# Designing a nanobody against a YlxR domain-containing protein

Target, a YlxR domain-containing protein from Campylobacterales: MHKKTSNPTRMCINCKKRDFQKNLLRFQCSDKNVVQYSHNNGRSFYLCPECIKADHKKLLKTLSRQCKREIKLTDLEKIVYG

Starting nanobody, numbered sequentially along the chain: EVQLQASGGGFVQPGGSLRLSCAASGATFNSLFSGWFRQAPGKEREFVSAISDGSKPPHYYADSVKGRFTISRDNSKNTVYLQMNSLRAEDTATYYCAWNIYTGGGRFKTYWGQGTQVTVSS

Modelled complex:
């Protein structure tokens, strides 16, 4: 039995599309900031690559609800460009 | 490994134009975004423009360059361009291209070019 090696599915929180976890970008809220996931205590969430590339207006609203603070374009630029 | 080759900088008079190019080579298959930042001496690096790859690519501009700069991408050449028109002295900076690559497993990595100098002076 090899359930530990399965390819779990997750949902993009922006468009609600499901995909294998390995095909999604994984993020977390750290002190209400959006950051790339890095094995700390925060709950993670997923975005598909298409939503990262899409109209940032909708994405910023989604992220703001997720991390419970206003997420601005400059915050998103920091996430994408590090 | 991704390598970026930036070019097209130079000296130009105010009101002039330049076109920057950034060619990517190596494992560029899963590009998410490419774009440009700039840094003048003694100042922090600032965002200029970015474009995603895709069928309807969103593109973004800093307020200071909107209407004067146009970003574009040629996917067949893995090259992003920045057409800079109506150049001003405050556009003088080293321009750096950056390229985001999705590396799988929920991760991505940003690669940076070496920079190309743009000098706008009368």
């Amino acid at each position: 039995m090899h359930k530990k090696t399965s390819n779990p599915t997750r949902m993009c929180i922006n468009c609600k599309k499901r995909d294998f976890q390995k095909n999604l970008l994984r993020f977390q809220c750290s002190d209400k900031n959006v950051v790339q996931y890095s094995h700390n205590n925060g709950r993670s969430f997923y975005l598909c690559p298409e939503c990262i590339k899409a109209d940032h207006k909708k994405l910023l609203k989604t992220l703001s609800r997720q991390c419970k603070r206003e997420i601005k374009l400059t915050d998103l630029e920091k996430i994408v460009y590090g | 490994e991704v390598q970026l080759q930036a070019s097209g900088g130079g000296f130009v008079q105010p009101g002039g134009s330049l076109r920057l190019s950034c060619a990517a080579s190596g494992a560029t298959f899963n590009s998410l975004f490419s774009g440009w930042f700039r840094q003048a001496p003694g100042k922090e690096r600032e965002f200029v423009s970015a474009i995603s790859d895709g069928s309807k690519p969103p593109h973004y501009y800093a307020d200071s360059v909107k209407g004067r700069f146009t970003i574009s991408r040629d996917n067949s050449k893995n090259t992003v361009y920045l057409q800079m028109n109506s150049l001003r002295a405050e556009d003088t900076a080293t321009y750096y291209c950056a390229w985001n690559i999705y590396t799988g497993g929920g991760r991505f990595k940003t690669y940076w070019g070496q920079g190309t100098q743009v000098t706008v002076s009368s």

All structures and binding outcomes here come from computation, and none is measured.

## The CDR3 and CDR2 loops

Round 1. Binder Gly106, in CDR3, shares a backbone hydrogen bond with target Arg26. Is predicted binding impaired by p.Gly106Leu?

Result: No, it is preserved, and the starting design remains the current lead. Leucine keeps the bond and packs against target Gln21 and Arg26, while binder Phe33 reaches target His56, all without evident benefit.

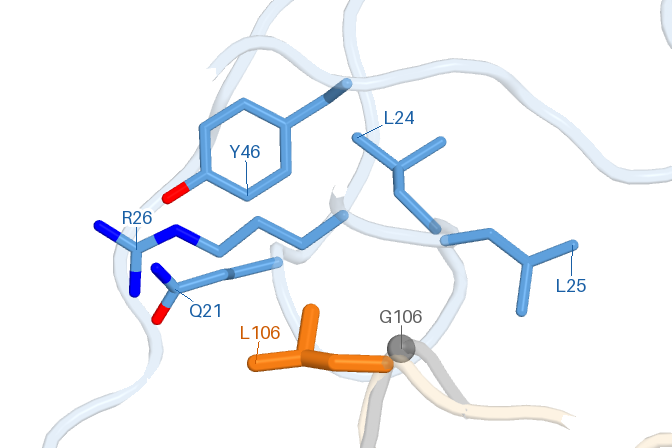
The p.Gly106Leu substitution, with the old residue gray, the new one orange, and target residues including Gln21 and Arg26 blue. These views use one predicted model apiece and draw its polar contacts as dashes; a bond that most other predictions lack is treated as absent in the text.

Round 2. Binder Asp53, in CDR2, forms a salt bridge with target Lys53. Is p.Asp53Gly predicted to bind better than, worse than, or the same as the current lead?

Result: The same, so Asp53 stays. Glycine only grazes Lys53, and binder Phe33 again meets target His56. The salt bridge seems dispensable, perhaps because water competes for both charges.

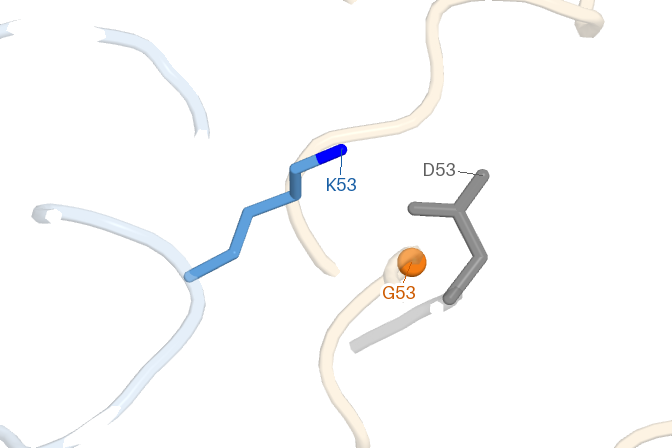
The p.Asp53Gly substitution beside target Lys53.

Round 3. Binder Ser52, in CDR2, rests against target Lys53. Is p.Ser52Glu likely to gain or lose affinity?

Result: It is predicted to lose affinity and is dropped. No reliable bound structure emerges. Although glutamate complements lysine's charge, it may be too large here.

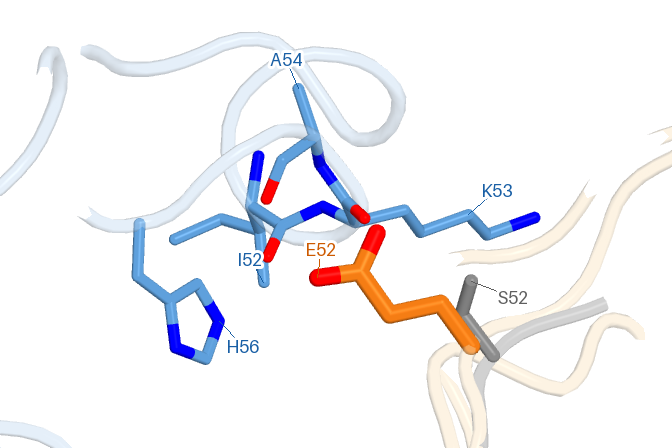
The p.Ser52Glu variant laid onto the earlier pose, near target Ile52, Lys53, Ala54 and His56.

Round 4. In CDR3, binder Ala98 touches target Tyr81, and binder Gly105 skims target Lys22. Should we expect p.Ala98Arg/p.Gly105Asp to bind worse than the current lead?

Result: No, about the same, and neither substitution is kept. Arg98 still contacts Tyr81, and Asp105 hardly reaches Lys22. Together, the new charges appear tolerated but add no contacts.

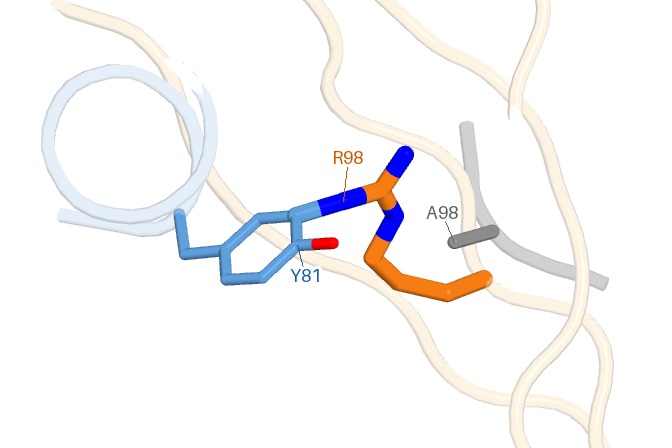
The p.Ala98Arg substitution beside target Tyr81.

## The hydrophobic surface and its margins

Round 5. Binder Leu32, in CDR1, lies against target Leu25 and Lys53. Does p.Leu32Met impair predicted binding?

Result: Yes, it does, so Leu32 stays. The variant cannot be placed on the target with confidence. Both residues are hydrophobic, which suggests that leucine's branched shape matters.

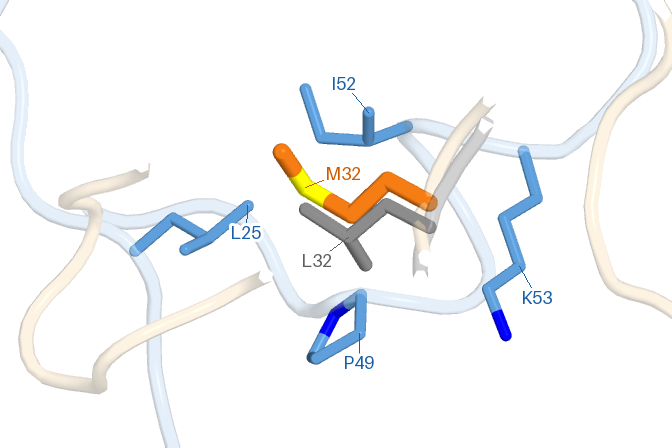
The p.Leu32Met variant laid onto the earlier pose, near target Leu25, Pro49, Ile52 and Lys53.

Round 6. Binder Phe108, in CDR3, sits among target Phe27, Gln36, Ile79 and Val80, its backbone hydrogen-bonded to Gln36. Is modelled binding better, worse or the same with p.Phe108Met?

Result: Better, and this variant becomes the current lead. Methionine retains those contacts and also reaches target Ile52. A flexible nonpolar chain may fit this largely hydrophobic patch more closely than a rigid ring.

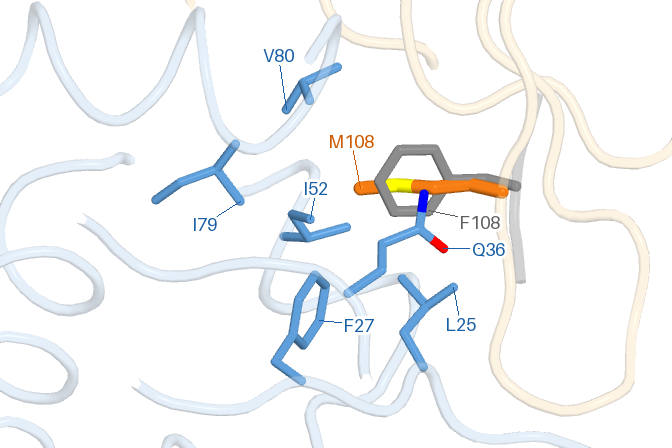
The p.Phe108Met substitution among target Phe27, Gln36, Ile52, Ile79 and Val80.

Round 7. Binder Phe33, in CDR1, now contacts target Ile52 and Val80, while binder Ala98 touches target Tyr81. Is p.Phe33Leu/p.Ala98Gln likely to gain or lose affinity?

Result: A large loss is predicted, with no dependable pose, and the pair is discarded. Since position 98 accepts arginine in round 4, suspicion falls on losing the Phe33 ring, but neither substitution is tested alone.

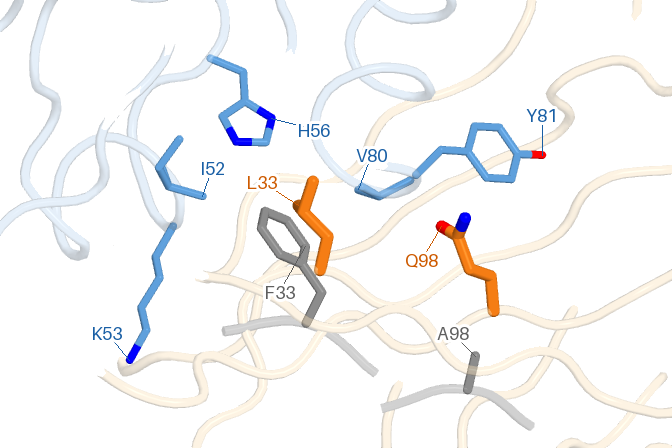
The p.Phe33Leu/p.Ala98Gln pair with target Ile52, Lys53, His56, Val80 and Tyr81.

Round 8. Binder Ser52 touches target Lys53 and now hydrogen-bonds to its backbone, while binder Gly106 pairs with the backbone of target Arg26. Should p.Ser52Tyr/p.Gly106Tyr bind worse than the current lead?

Result: Yes, it is predicted to bind far worse and is set aside. Tyr52 trades Lys53 for target His56, while Tyr106 keeps its bond and leans on Arg26. Binder Tyr102 gains target Pro49, but binder Pro58, Ala98 and Met108 lose target Ala54, Tyr81 and Ile52, respectively. Bulk at binder position 52 may shift the interface, consistent with round 3, though Tyr106 could contribute.

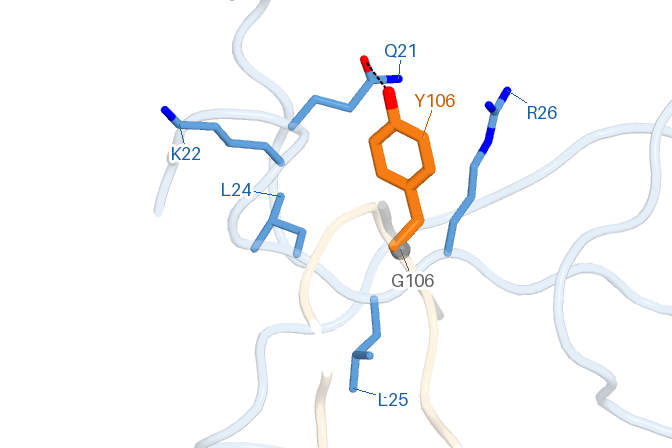
The p.Gly106Tyr substitution near target Gln21, Lys22, Leu24, Leu25 and Arg26.

Round 9. Binder Ser31, in CDR1, scarcely meets target Lys53, and binder Pro58, in CDR2, rests on target Ala54. Is predicted binding impaired by p.Ser31Arg/p.Pro58Val?

Result: No, it is preserved, and the current lead stands. Arg31 remains peripheral, and Val58 takes over proline's contact. Binder Met108 loses touch with target Ile52 and Val80 at no apparent cost, so the Ile52 contact alone may not explain round 6.

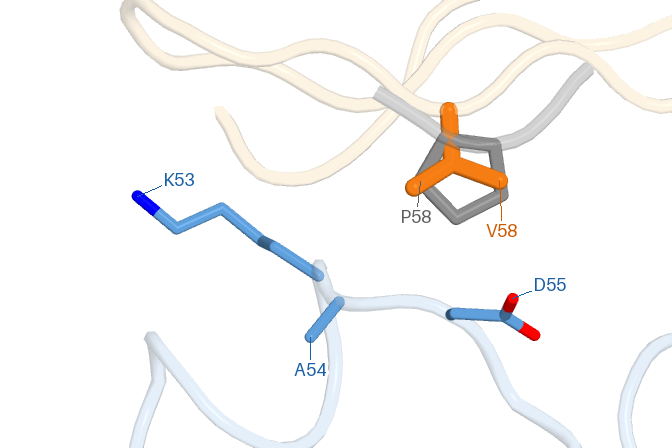
The p.Pro58Val substitution beside target Lys53, Ala54 and Asp55.

Round 10. Binder Leu32 now nestles against target Leu25, Pro49 and Lys53. Is p.Leu32Asp better, worse or the same for predicted binding?

Result: Far worse, and it is rejected. No trustworthy pose is found. Despite the nearby lysine, pressing a short, charged side chain against nonpolar residues probably sacrifices both packing and hydration.

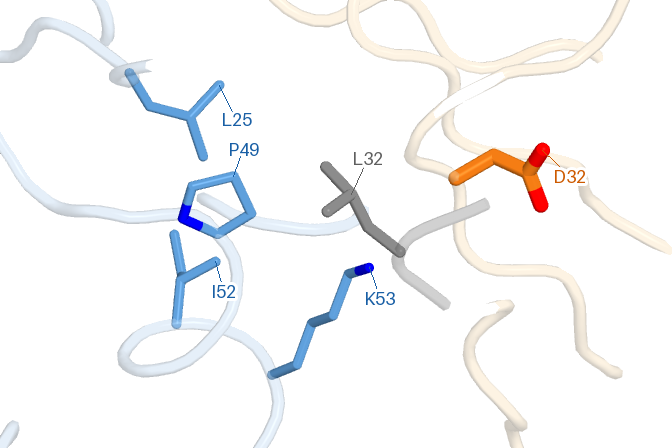
The p.Leu32Asp substitution near target Leu25, Pro49, Ile52 and Lys53.

## Around target Lys22, Lys53 and Tyr81

Round 11. Binder Pro58 contacts target Ala54. Is affinity likely to rise or fall with p.Pro58Ala?

Result: Likely neither, as predicted affinity holds, and Pro58 stays. Alanine gives up that contact and merely brushes target Lys53, suggesting that this packing contributes little.

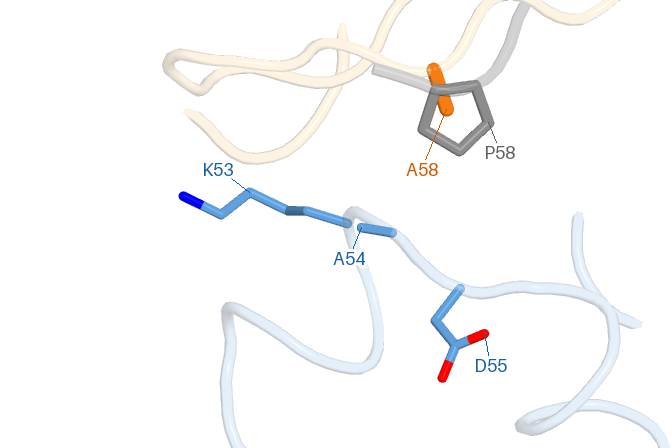
The p.Pro58Ala substitution beside target Lys53, Ala54 and Asp55.

Round 12. Binder Gly105 makes only glancing contact with target Lys22. Should we expect p.Gly105Asp alone to bind worse than the current lead?

Result: No, about the same, and it is not adopted. Aspartate finds no stable partner on the target and probably faces solvent.

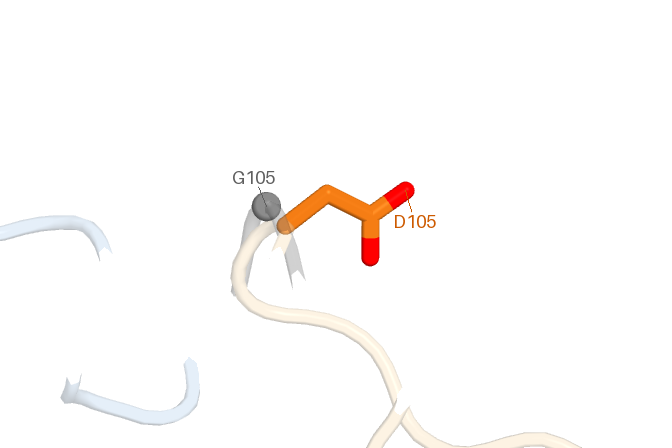
The p.Gly105Asp substitution, with no target residue close enough to draw.

Round 13. Binder Tyr102, in CDR3, hydrogen-bonds to the backbone of target Lys22 and touches target Asn23 and Leu25, while binder Gly105 skims Lys22. Does p.Tyr102Phe/p.Gly105Asn impair predicted binding?

Result: Not at all; it is enhanced, and both substitutions enter the current lead. Phe102 packs against target Asn23, Leu24, Leu25 and Pro49. New backbone-to-backbone hydrogen bonds join binder Asn105 to target Lys22 and binder Gly106 to target Leu24. The loop plausibly settles closer, though the credit cannot be divided between the substitutions.

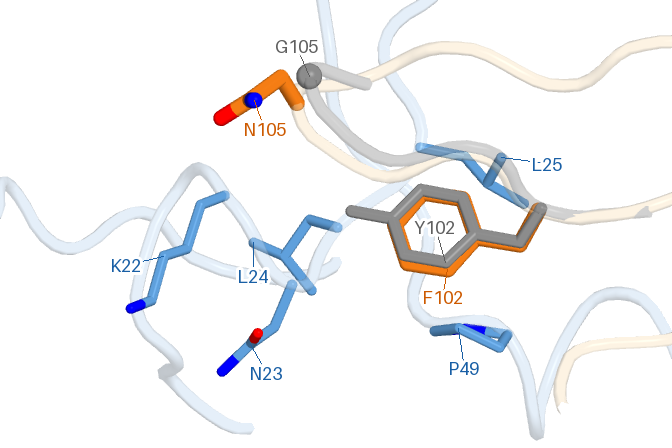
The p.Tyr102Phe/p.Gly105Asn pair with target Lys22, Asn23, Leu24, Leu25 and Pro49.

Round 14. Binder Asp53 now hydrogen-bonds through its backbone to target Lys53. Is p.Asp53Ala predicted to bind better, worse or the same?

Result: The same, leaving the current lead unchanged. Alanine hardly contacts Lys53. As in round 2, the acidic group appears unnecessary.

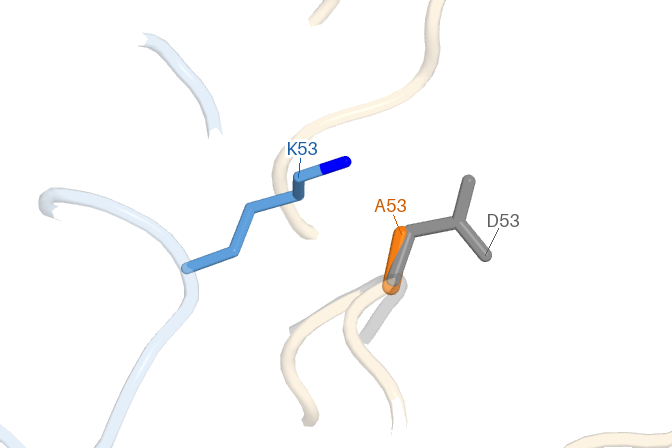
The p.Asp53Ala substitution beside target Lys53.

Round 15. Binder Ser34, in CDR1, only grazes target Tyr81. Is p.Ser34Val likely to gain or lose affinity?

Result: Neither is predicted, so Ser34 stays. Valine also makes little contact with Tyr81. Target His56 gains packing from binder Phe33 and a hydrogen bond from binder Tyr60, apparently to little effect.

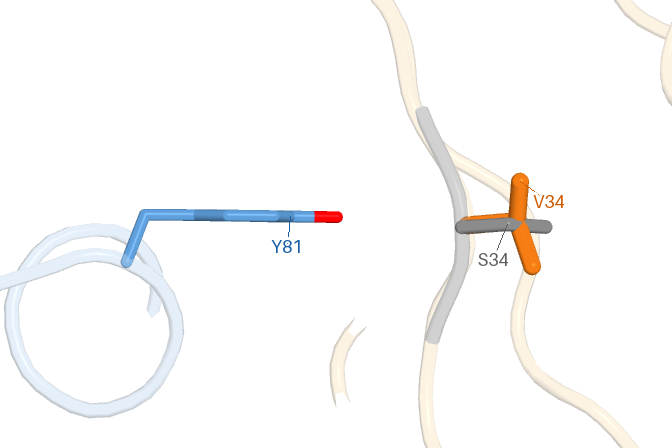
The p.Ser34Val substitution near target Tyr81.

Round 16. Binder Gly54, in CDR2, scarcely reaches target Lys53. Should p.Gly54Ala bind worse than the current lead?

Result: No, it is predicted to bind better and becomes the current lead. The alanine packs against Lys53, and binder Tyr60 hydrogen-bonds to target His56. That bond brings no gain in round 15, so the added packing or a less flexible loop is the likelier cause.

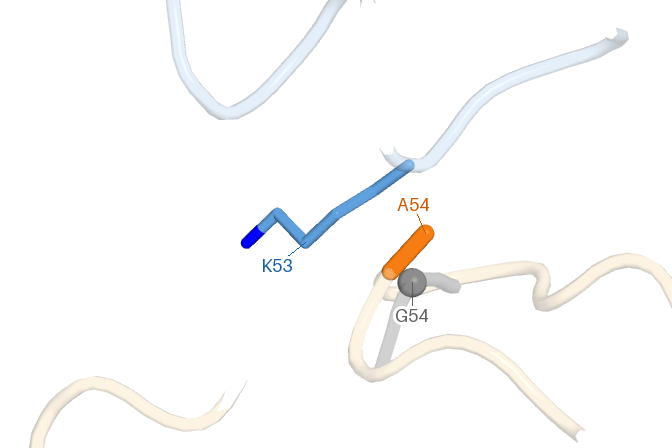
The p.Gly54Ala substitution beside target Lys53.

## CDR3 beside target Gln36

Round 17. Binder Met108 now contacts target Leu25, Phe27, Gln36, Ile79 and Val80, its backbone still bonded to Gln36. Is predicted binding impaired by p.Met108Lys?

Result: Yes, it is, so Met108 stays. Lysine keeps that bond and adds hydrogen bonds to the backbones of Ile79 and Val80, but stops packing against Gln36 and Ile79. Elsewhere, binder Phe33 gains target Lys53 and Tyr81, the backbone of binder Gly35 bonds to Tyr81, and binder Phe37 loses target Glu77. The new bonds probably fail to repay the cost of burying a charge.

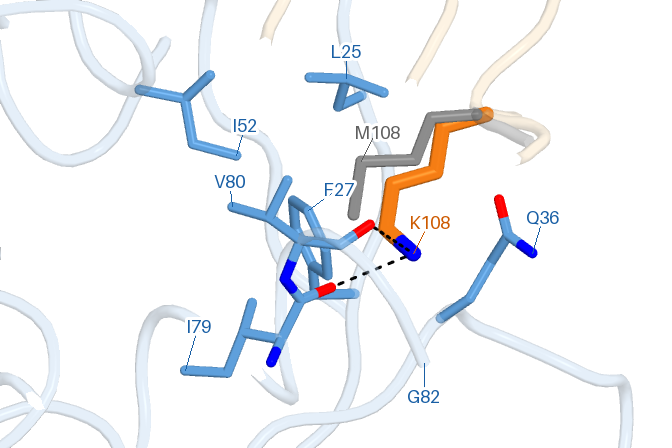
The p.Met108Lys substitution among target Leu25, Phe27, Gln36, Ile79 and Val80.

Round 18. Binder Arg107, in CDR3, lies along target Gln36 and hydrogen-bonds to the backbone of target Tyr37. Is modelled binding better, worse or the same with p.Arg107Leu?

Result: Worse, so Arg107 stays. Leucine only brushes target Leu25 and Gln36, and binder Met108 loses target Ile79. Arginine's reach and hydrogen bonding likely help seat this part of the loop.

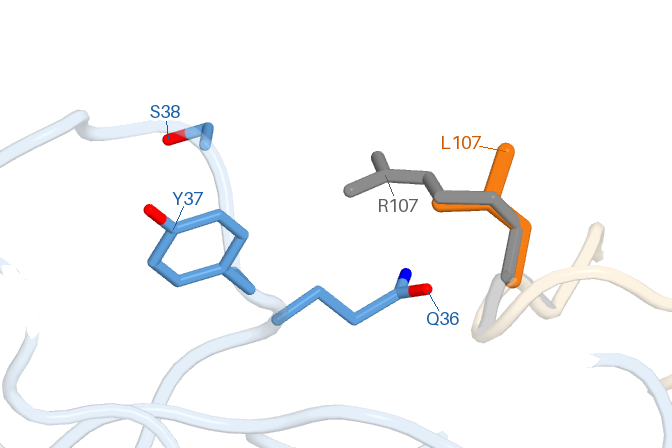
The p.Arg107Leu substitution near target Gln36, Tyr37 and Ser38.

## The whole interface

The best design comes from round 16 and carries p.Gly54Ala/p.Tyr102Phe/p.Gly105Asn/p.Phe108Met. It is predicted to bind far better than the starting nanobody, with moderate confidence in the modelled interface.

Final sequence: EVQLQASGGGFVQPGGSLRLSCAASGATFNSLFSGWFRQAPGKEREFVSAISDASKPPHYYADSVKGRFTISRDNSKNTVYLQMNSLRAEDTATYYCAWNIFTGNGRMKTYWGQGTQVTVSS

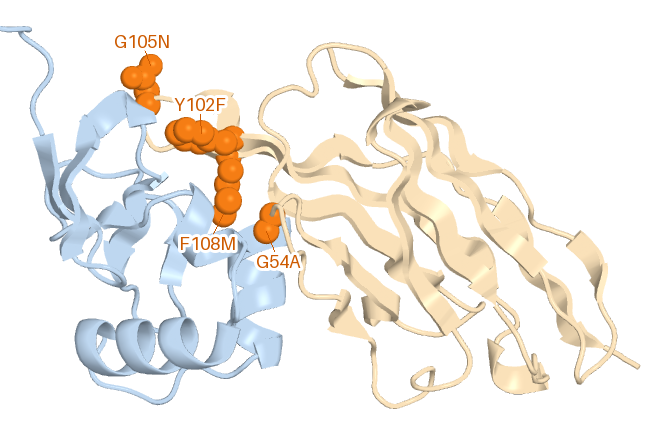
The final complex, with the target pale blue, the binder pale orange, and side chains that differ from the start as orange spheres.

What does this target want from a binder? The predictions favor well-fitted nonpolar side chains over target Leu25, Phe27, Pro49, Ile52, Ile79 and Val80. On the binder, that means branched Leu32, flexible Met108 and probably aromatic Phe33, along with Phe102, whose benefit is seen only together with Asn105.

They also favor a CDR3 held by hydrogen bonds, with the backbone of binder residues 105 and 106 paired to target Lys22, Leu24 and Arg26, and binder Arg107 reaching target Tyr37. Beside target Lys53, the small binder residues Ser52 and Ala54 fare best. Binder Asn100 and Thr110 and framework residues Phe37, Phe47 and Tyr60 also make contacts, but their preferences are untested.

The substitutions tried at binder positions 31, 34, 53 and 58 offer no predicted gain. The predictions favor avoiding charge at binder positions 32 and 108, methionine at 32, large or acidic side chains at 52, and a shorter nonpolar replacement for Arg107.